The target is a cyclic nucleotide-binding domain-containing protein from Zoogloeaceae.

Target sequence: MDQTRVAQLQAMAIFGGVRGDVLELLDTQSREMSREAGEFFVREGEAGDLLYVLLEGQVEVIKAFPSGPRRLRCLGPGDCFGEMALMDMSRRSASVRALSACRALEIPAAGLLRVYERDVEQFALLEMNMGREVSRRLRETDAHLFDPPHGAE

Starting minibinder sequence: MSEEDFLFDPDSPEFIEEFFGFNENATPEQLEAKEKNLEIFREMKSIERQYKAAVAEMRRLPEDSEEYERLKERIFDLSREFLRAVRRLPR

Predicted structure:
């Protein structure tokens, strides 16, 4: 893995503080996936144990409701999705569809286990980084769960 | 790693003000939901502290010691506890 790719990955929140040698290990366990606009990375209801980190492009997160499918949010480079696969979850909770040409790193749960075997400190750092990202999203969402704020938000 | 924690401090005045800043109009049900989420954030923060302590202790031990192996297993267990807490947050 060249230094440009290492630097790109290290700039992403999920890889914050992760050493280059650990990123190289993850890369050997992972695949880079491409999707054209309109194609899906993940479909709601599918079983999955893959974590995705978006490298390039934009995606939308879509969930089915009785009233029809709805976009929950958009994600860009540096964002991750499918992170709950590490919890041995049986089903994807939403679909993820490309809005543009996209590239993503597809990380299997087994790849993270290889990091644990190599360097438990770095493994736990990755897990905490994922939780931080989920927490951030929920704080942003929680700000909009109640009556409108006192000003436009 | 930076000098900062991975997670915000759920008991900081900054976070509390931001997190409950709109509760003047909240129903009892909404306030109860926010308090449940706050407790989950506290659990996550507690796990982060335990992780940092375990790593610091592990760095002082021989890699072939029983204590080192026990801490490695504890770090794995802590990461599982962390993700279980995250799972309880609303989507």
């Amino acid at each position: 893995m060249d230094q440009t790719r290492v630097a790109q990955l290290q700039a992403m929140a999920i890889f914050g503080g992760v050493r280059g040698d650990v990123l190289e290990l993850l890369d050997t366990q992972s695949r880079e996936m491409s999707r054209e606009a309109g194609e899906f990375f993940v479909r709601e209801g599918e079983a999955g144990d893959l974590l995705y980190v978006l490298l390039e492009g934009q995606v939308e997160v879509i969930k089915a409701f009785p009233s029809g499918p709805r976009r929950l949010r958009c994600l860009g480079p540096g964002d991750c999705f499918g992170e709950m696969a590490l919890m041995d979850m049986s089903r994807r909770s939403a679909s993820v569809r490309a809005l543009s040409a996209c590239r993503a790193l597809e990380i299997p749960a087994a790849g993270l286990l290889r990091v644990y075997e190599r360097d438990v400190e770095q493994f736990a750092l990755l897990e905490m980084n994922m939780g931080r990202e989920v927490s951030r999203r929920l704080r942003e969402t929680d700000a909009h769960l109640f009556d409108p704020p006192h000003g436009a938000e | 790693m930076s000098e900062e924690d991975f997670l915000f401090d759920p008991d900081s005045p900054e976070f509390i003000e931001e997190f409950f800043g709109f509760n003047e109009n909240a129903t009892p049900e909404q306030l109860e939901a926010k308090e449940k989420n706050l407790e989950i954030f506290r659990e996550m923060k507690s796990i982060e502290r335990q992780y940092k302590a375990a790593v610091a202790e592990m760095r002082r031990l021989p890699e072939d010691s029983e204590e080192y192996e026990r801490l490695k297993e504890r770090i794995f267990d802590l990461s599982r506890e962390f993700l279980r807490a995250v799972r309880r947050l609303p989507r």

All structures and binding effects described here were inferred by computation, not observed in experiments.

## Variant 1: R59M

What R59M produced was weaker predicted binding. In the binder's second helix, R59 had formed a salt bridge with target E121. Methionine is long and flexible but uncharged, so losing that pairing was the likely cause, although the variant could not be placed reliably on the target. The starting design remained the parent sequence.

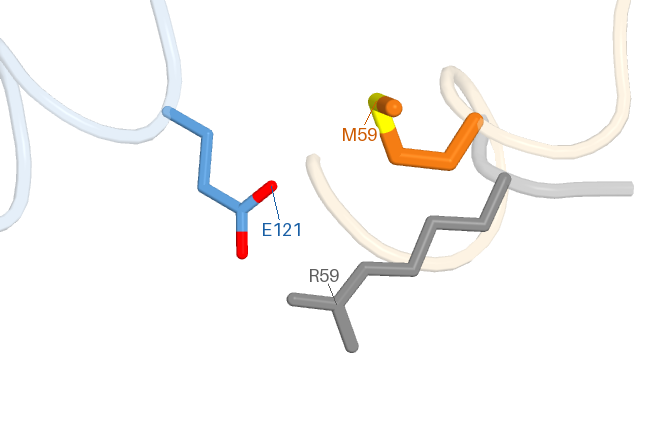
R59M is shown near target E121, with the old side chain gray, the new one orange and the target's residues blue. Here and below, any dashes link polar atoms that lie close in one sampled model; only those that persist from model to model count as bonds in the text.

## Variant 2: E24G+Y51R+K72F

When E24G+Y51R+K72F was modeled, the complex was greatly destabilized, and the swaps were discarded. Binder Y51, in helix 2, had hydrogen-bonded to the backbone of target E121 and rested against target A124 and M128. Binder K72, in helix 3, had lain against target Y116 and V120, while E24 had no lasting contact. A charged arginine may have suited the nonpolar patch poorly, but with three swaps and no dependable bound structure, the cause stayed open.

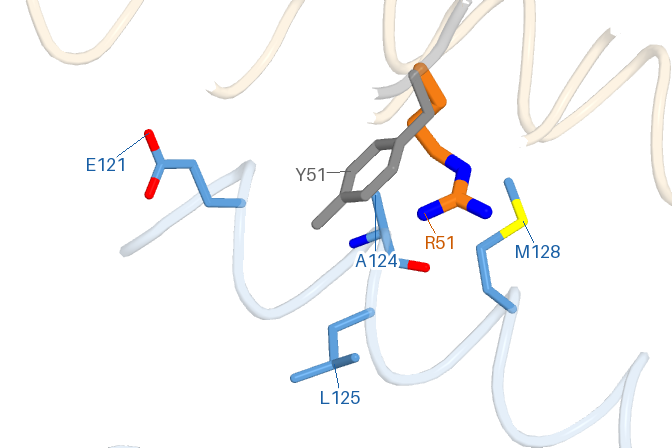
Y51R is shown with target E121, A124, L125 and M128, the variant overlaid on the earlier design's pose.

## Variant 3: Q30W

With Q30W applied, predicted binding was roughly maintained. In helix 2, the glutamine had only grazed target L145 and D147, whereas tryptophan settled against target L145 and F146. Binder K34 meanwhile traded target F146 for L145, among other small changes. The larger nonpolar surface brought no clear benefit, and Q30 stayed.

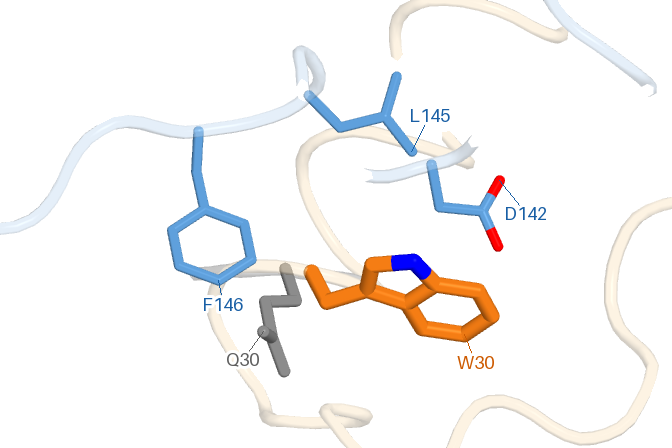
Q30W is shown with target D142, L145 and F146, the old binder overlaid on the new pose.

## Variant 4: E24D

Once E24D was introduced, binding was expected to stay about level with the parent sequence. Neither acid made a lasting target contact from this position in helix 1, which probably explained why shortening the side chain mattered little. The swap was not kept.

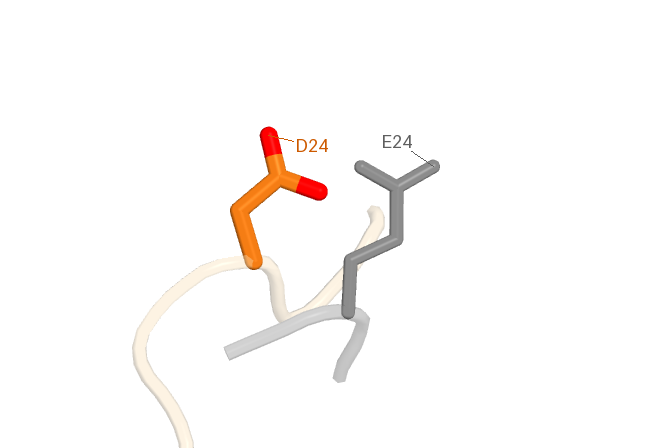
E24D is shown with the old binder overlaid on the new pose and no target residue near enough to draw.

## Variant 5: R84Q

What R84Q produced was essentially unaltered binding in the prediction. Binder R84, in helix 3, had no steady partner on the target, and glutamine merely brushed target M87. The positive charge seemed dispensable, but removing it offered no advantage, and the parent sequence stood.

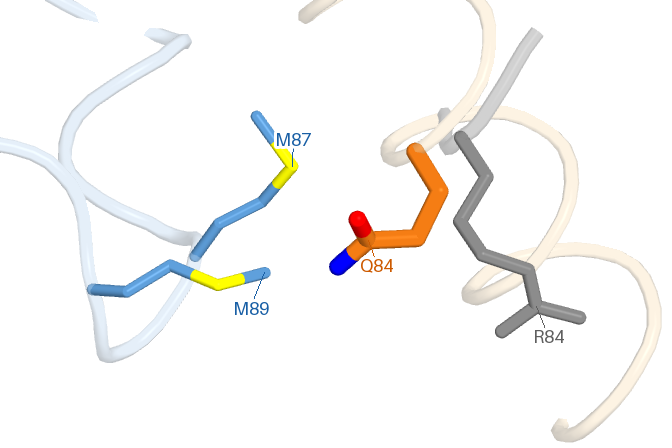
R84Q is shown beside target M87 and M89.

## Variant 6: M1L

When M1L was modeled, the complex was stabilized. The N-terminal methionine had made no lasting contact, and leucine only skimmed target G17 and L125, too little to explain the gain directly. Elsewhere, binder E48 gained a salt bridge with target R132 and contact with target M128, while binder F6 lost contacts in that same area. Binder A26 also reached target F146. The benefit may have come from this rearrangement, and M1L was carried forward.

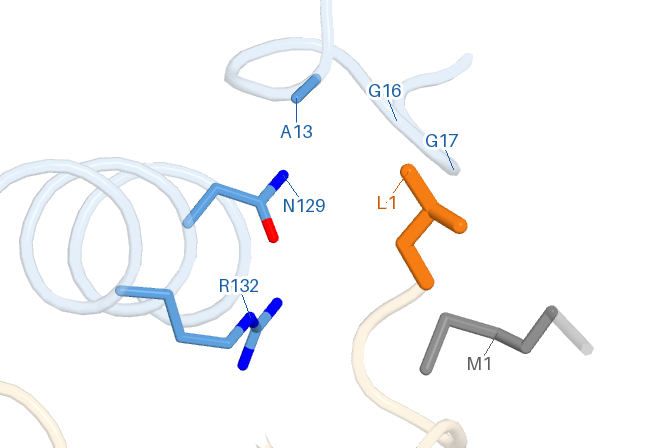
M1L is shown with target A13, G16, G17, N129 and R132, the old binder overlaid on the new pose.

## Variant 7: Y51F

With Y51F applied, binding was predicted to be roughly maintained. Removing the hydroxyl ended the hydrogen bond to the backbone of target E121, but the ring still met target A124 and M128 and added E127 as the binder shifted. This suggested that the ring's packing mattered more than the hydroxyl, or that new contacts compensated. Tyrosine was retained.

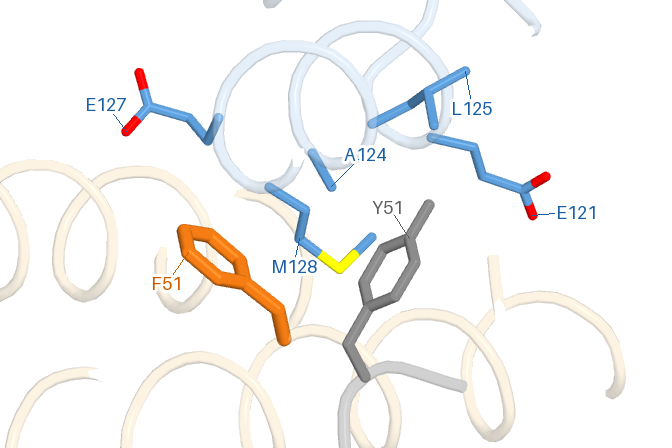
Y51F is shown among target E121, A124, L125, E127 and M128.

## Variant 8: E48Q

Once E48Q was introduced, binding was expected to decrease relative to the parent sequence. From helix 2, E48 had touched target M128 and formed a salt bridge with target R132, and glutamine held neither contact. Because the two side chains are nearly the same size, the result pointed to the negative charge as the useful feature. E48 stayed.

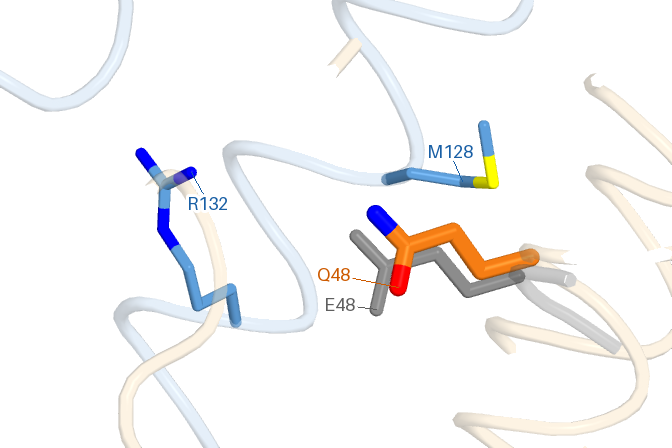
E48Q is shown beside target M128 and R132.

## Variant 9: D5Q+K72R+P90D

What D5Q+K72R+P90D produced was tighter predicted binding. In the binder's N-terminal loop, D5 had lacked a steady partner, whereas Q5 lay against target L125 and R132 and made a backbone hydrogen bond to the latter. Binder R72 kept the lysine's contact with target V120 and added a hydrogen bond to the backbone of target Y116. Binder position 90 only grazed target L138, before and after.

The new contacts made Q5 and R72 plausible contributors, but neither swap was tested alone. All three entered the parent sequence.

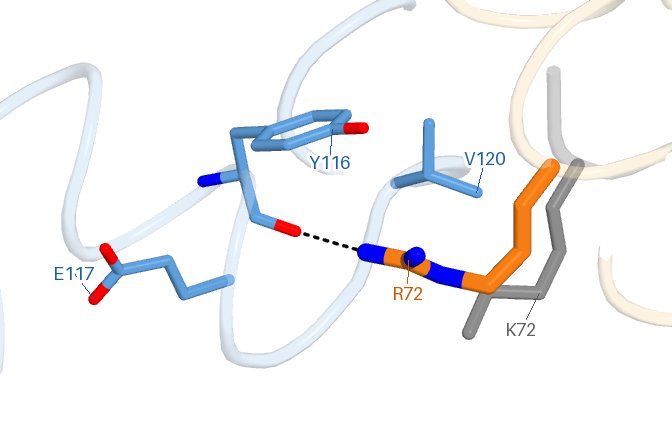
K72R is shown with target Y116, E117 and V120.

## Variant 10: E24R

When E24R was modeled, the stability of the complex was largely unaffected. Glutamate had lightly brushed target F146 in this parent sequence, and arginine found no steady partner. Together with E24D, the charge reversal suggested that binder position 24 contributed little to the interface. The swap was set aside.

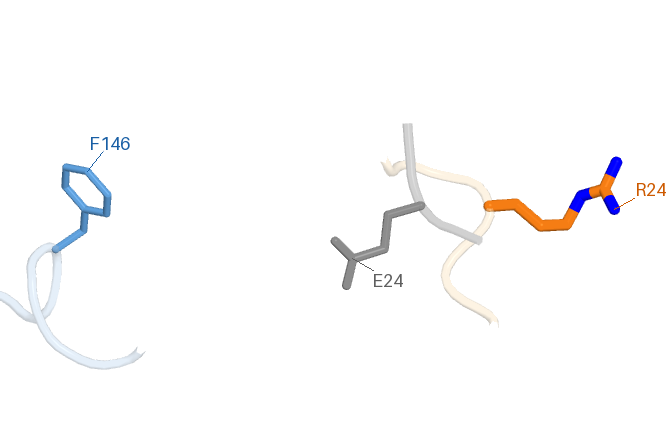
E24R is shown near target F146.

## Variant 11: F8W+E48Q+Y51F

With F8W+E48Q+Y51F applied, predicted binding was sharply reduced. In the N-terminal loop, F8 had rested on target R139, but the bulkier tryptophan met target S135 instead, and the binder shifted. Binder Q48 touched target M128 but lacked the salt bridge to target R132, and F51 lacked the hydrogen bond to target E121. E48Q had been unfavorable alone and probably explained part of the loss, though the shares could not be separated. None of the swaps was kept.

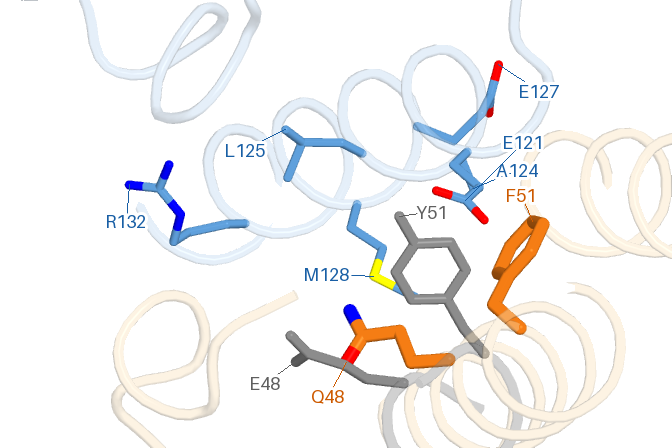
Y51F and E48Q are shown with target E121, A124, L125, E127, M128 and R132.

## Variant 12: F6D+N25I+I75M

Once F6D+N25I+I75M was introduced, binding was expected to fall far below that of the parent sequence. Binder positions 6 and 25 lost faint contacts with target R132 and F146, respectively, while M75 in helix 3 met target V120 as isoleucine had.

These local changes were small, but binder E48 also lost its salt bridge to target R132, and Y51 its hydrogen bond to target E121. The swaps may therefore have acted indirectly, with no single one identifiable as the cause. All were discarded.

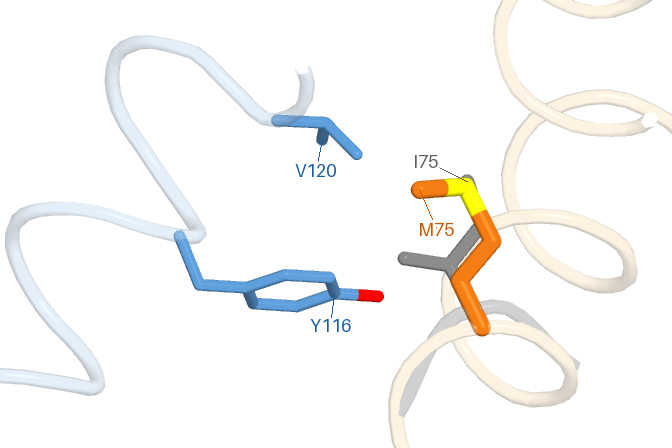
I75M is shown with target Y116 and V120, the old binder overlaid on the new pose.

## Variant 13: D90Y

What D90Y produced was tighter computed binding. In the binder's C-terminal loop, aspartate had scarcely reached target L138, whereas tyrosine lay against target L138, R139 and D142. Binder L7 also gained contact with target R132. The broad ring probably helped by covering both the leucine and the nonpolar stem of R139, and removing a negative charge near target D142 may have contributed. D90Y was carried forward.

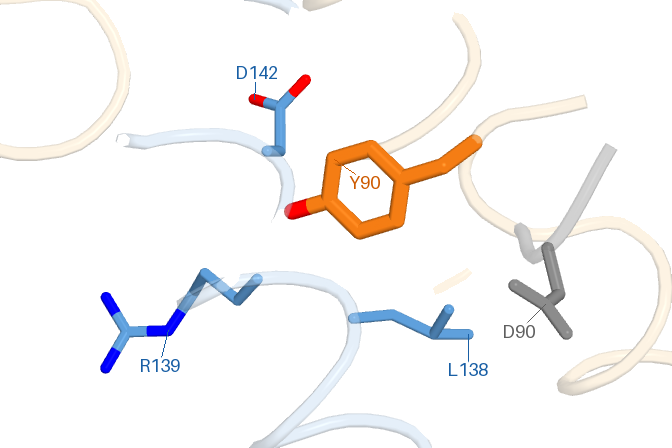
D90Y is shown with target L138, R139 and D142, the old binder overlaid on the new pose.

## Variant 14: R80Q

When R80Q was modeled, the complex was about as stable as before. In helix 3, R80 had leaned on target E127 and formed a salt bridge with it, and glutamine hydrogen-bonded to the same residue. Unlike at binder position 48, the neutral replacement kept its partner, which may explain why it was tolerated. The parent sequence retained R80.

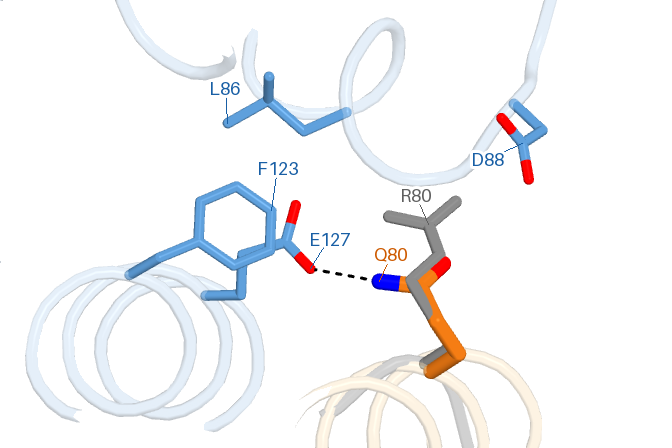
R80Q is shown with target L86, D88, F123 and E127.

## Variant 15: L7V+F8W+Y51F

With L7V+F8W+Y51F applied, predicted binding was greatly reduced. Binder L7 had lain against target R132 and R136, but the shorter valine only brushed target R139. Binder W8 left R139 for target G131, R132 and S135, hydrogen-bonding to the serine, and F51 again lacked the bond to target E121. The binder shifted, and its S79 and R80 lost their polar links to target E127.

Both variants containing F8W+Y51F thus fared badly, although Y51F alone had been tolerated in an earlier parent sequence. That cast suspicion on tryptophan or the pairing, without isolating either. The swaps were dropped.

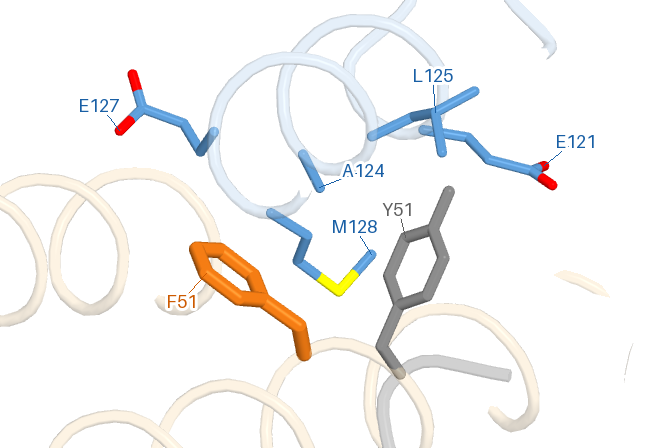
Y51F is shown beside target E121, A124, L125, E127 and M128.

## Variant 16: L7V+R72K+Y90P

Once L7V+R72K+Y90P was introduced, binding was expected to decrease relative to the parent sequence. Binder V7 lost the leucine's contacts with target R132 and R136, and P90 kept target L138 but no longer reached target R139 or D142. Binder K72 met target V120 just as arginine had. Reduced packing by the two terminal loops was the likeliest explanation, and the parent sequence stood.

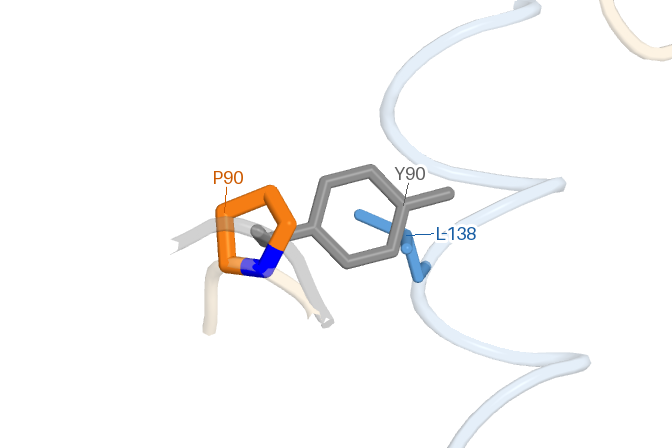
Y90P is shown with target L138, the old binder overlaid on the new pose.

## The resulting design

The best design was variant 13, which carried M1L+D5Q+K72R+P90Y relative to the start and was predicted to bind far better, with a confidently modeled interface.

Final sequence: LSEEQFLFDPDSPEFIEEFFGFNENATPEQLEAKEKNLEIFREMKSIERQYKAAVAEMRRLPEDSEEYERLRERIFDLSREFLRAVRRLYR

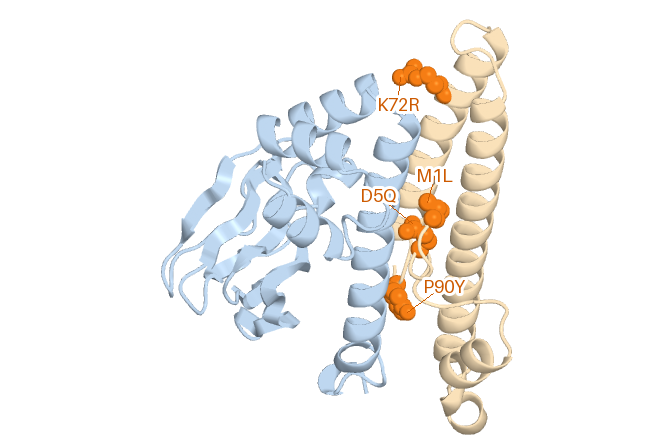
The whole final complex is shown with the target pale blue, the binder pale orange and the side chains that differ from the start as orange spheres.

## What the target favored

In the binder's second helix, the predictions favored complementary charges flanking an aromatic ring: an acid at position 48 for target R132, arginine at 59 for target E121, and tyrosine at 51 against target A124 and M128. Phenylalanine also served at 51 as a single swap.

Helix 3 supplied a largely nonpolar face, with binder I75, F76, F82, L83 and V86 covering target residues that included Y116, V120, F123, M128 and V134. Most of that face was never varied, so its role was inferred from contacts. Alongside it, binder R72 met target V120, and either arginine or glutamine at 80 suited target E127.

Every predicted gain involved a swap in a terminal loop. The models favored leucine at binder position 1, tyrosine at 90 against target L138, R139 and D142, and, as part of a combined change, glutamine at 5 near target R132. Single swaps at binder positions 24, 30 and 84 made little difference.

The predictions argued most directly against neutralizing binder E48 or R59. They also disfavored combinations that placed aspartate at 6, valine at 7, tryptophan at 8 or arginine at 51, although none of those swaps was tested alone.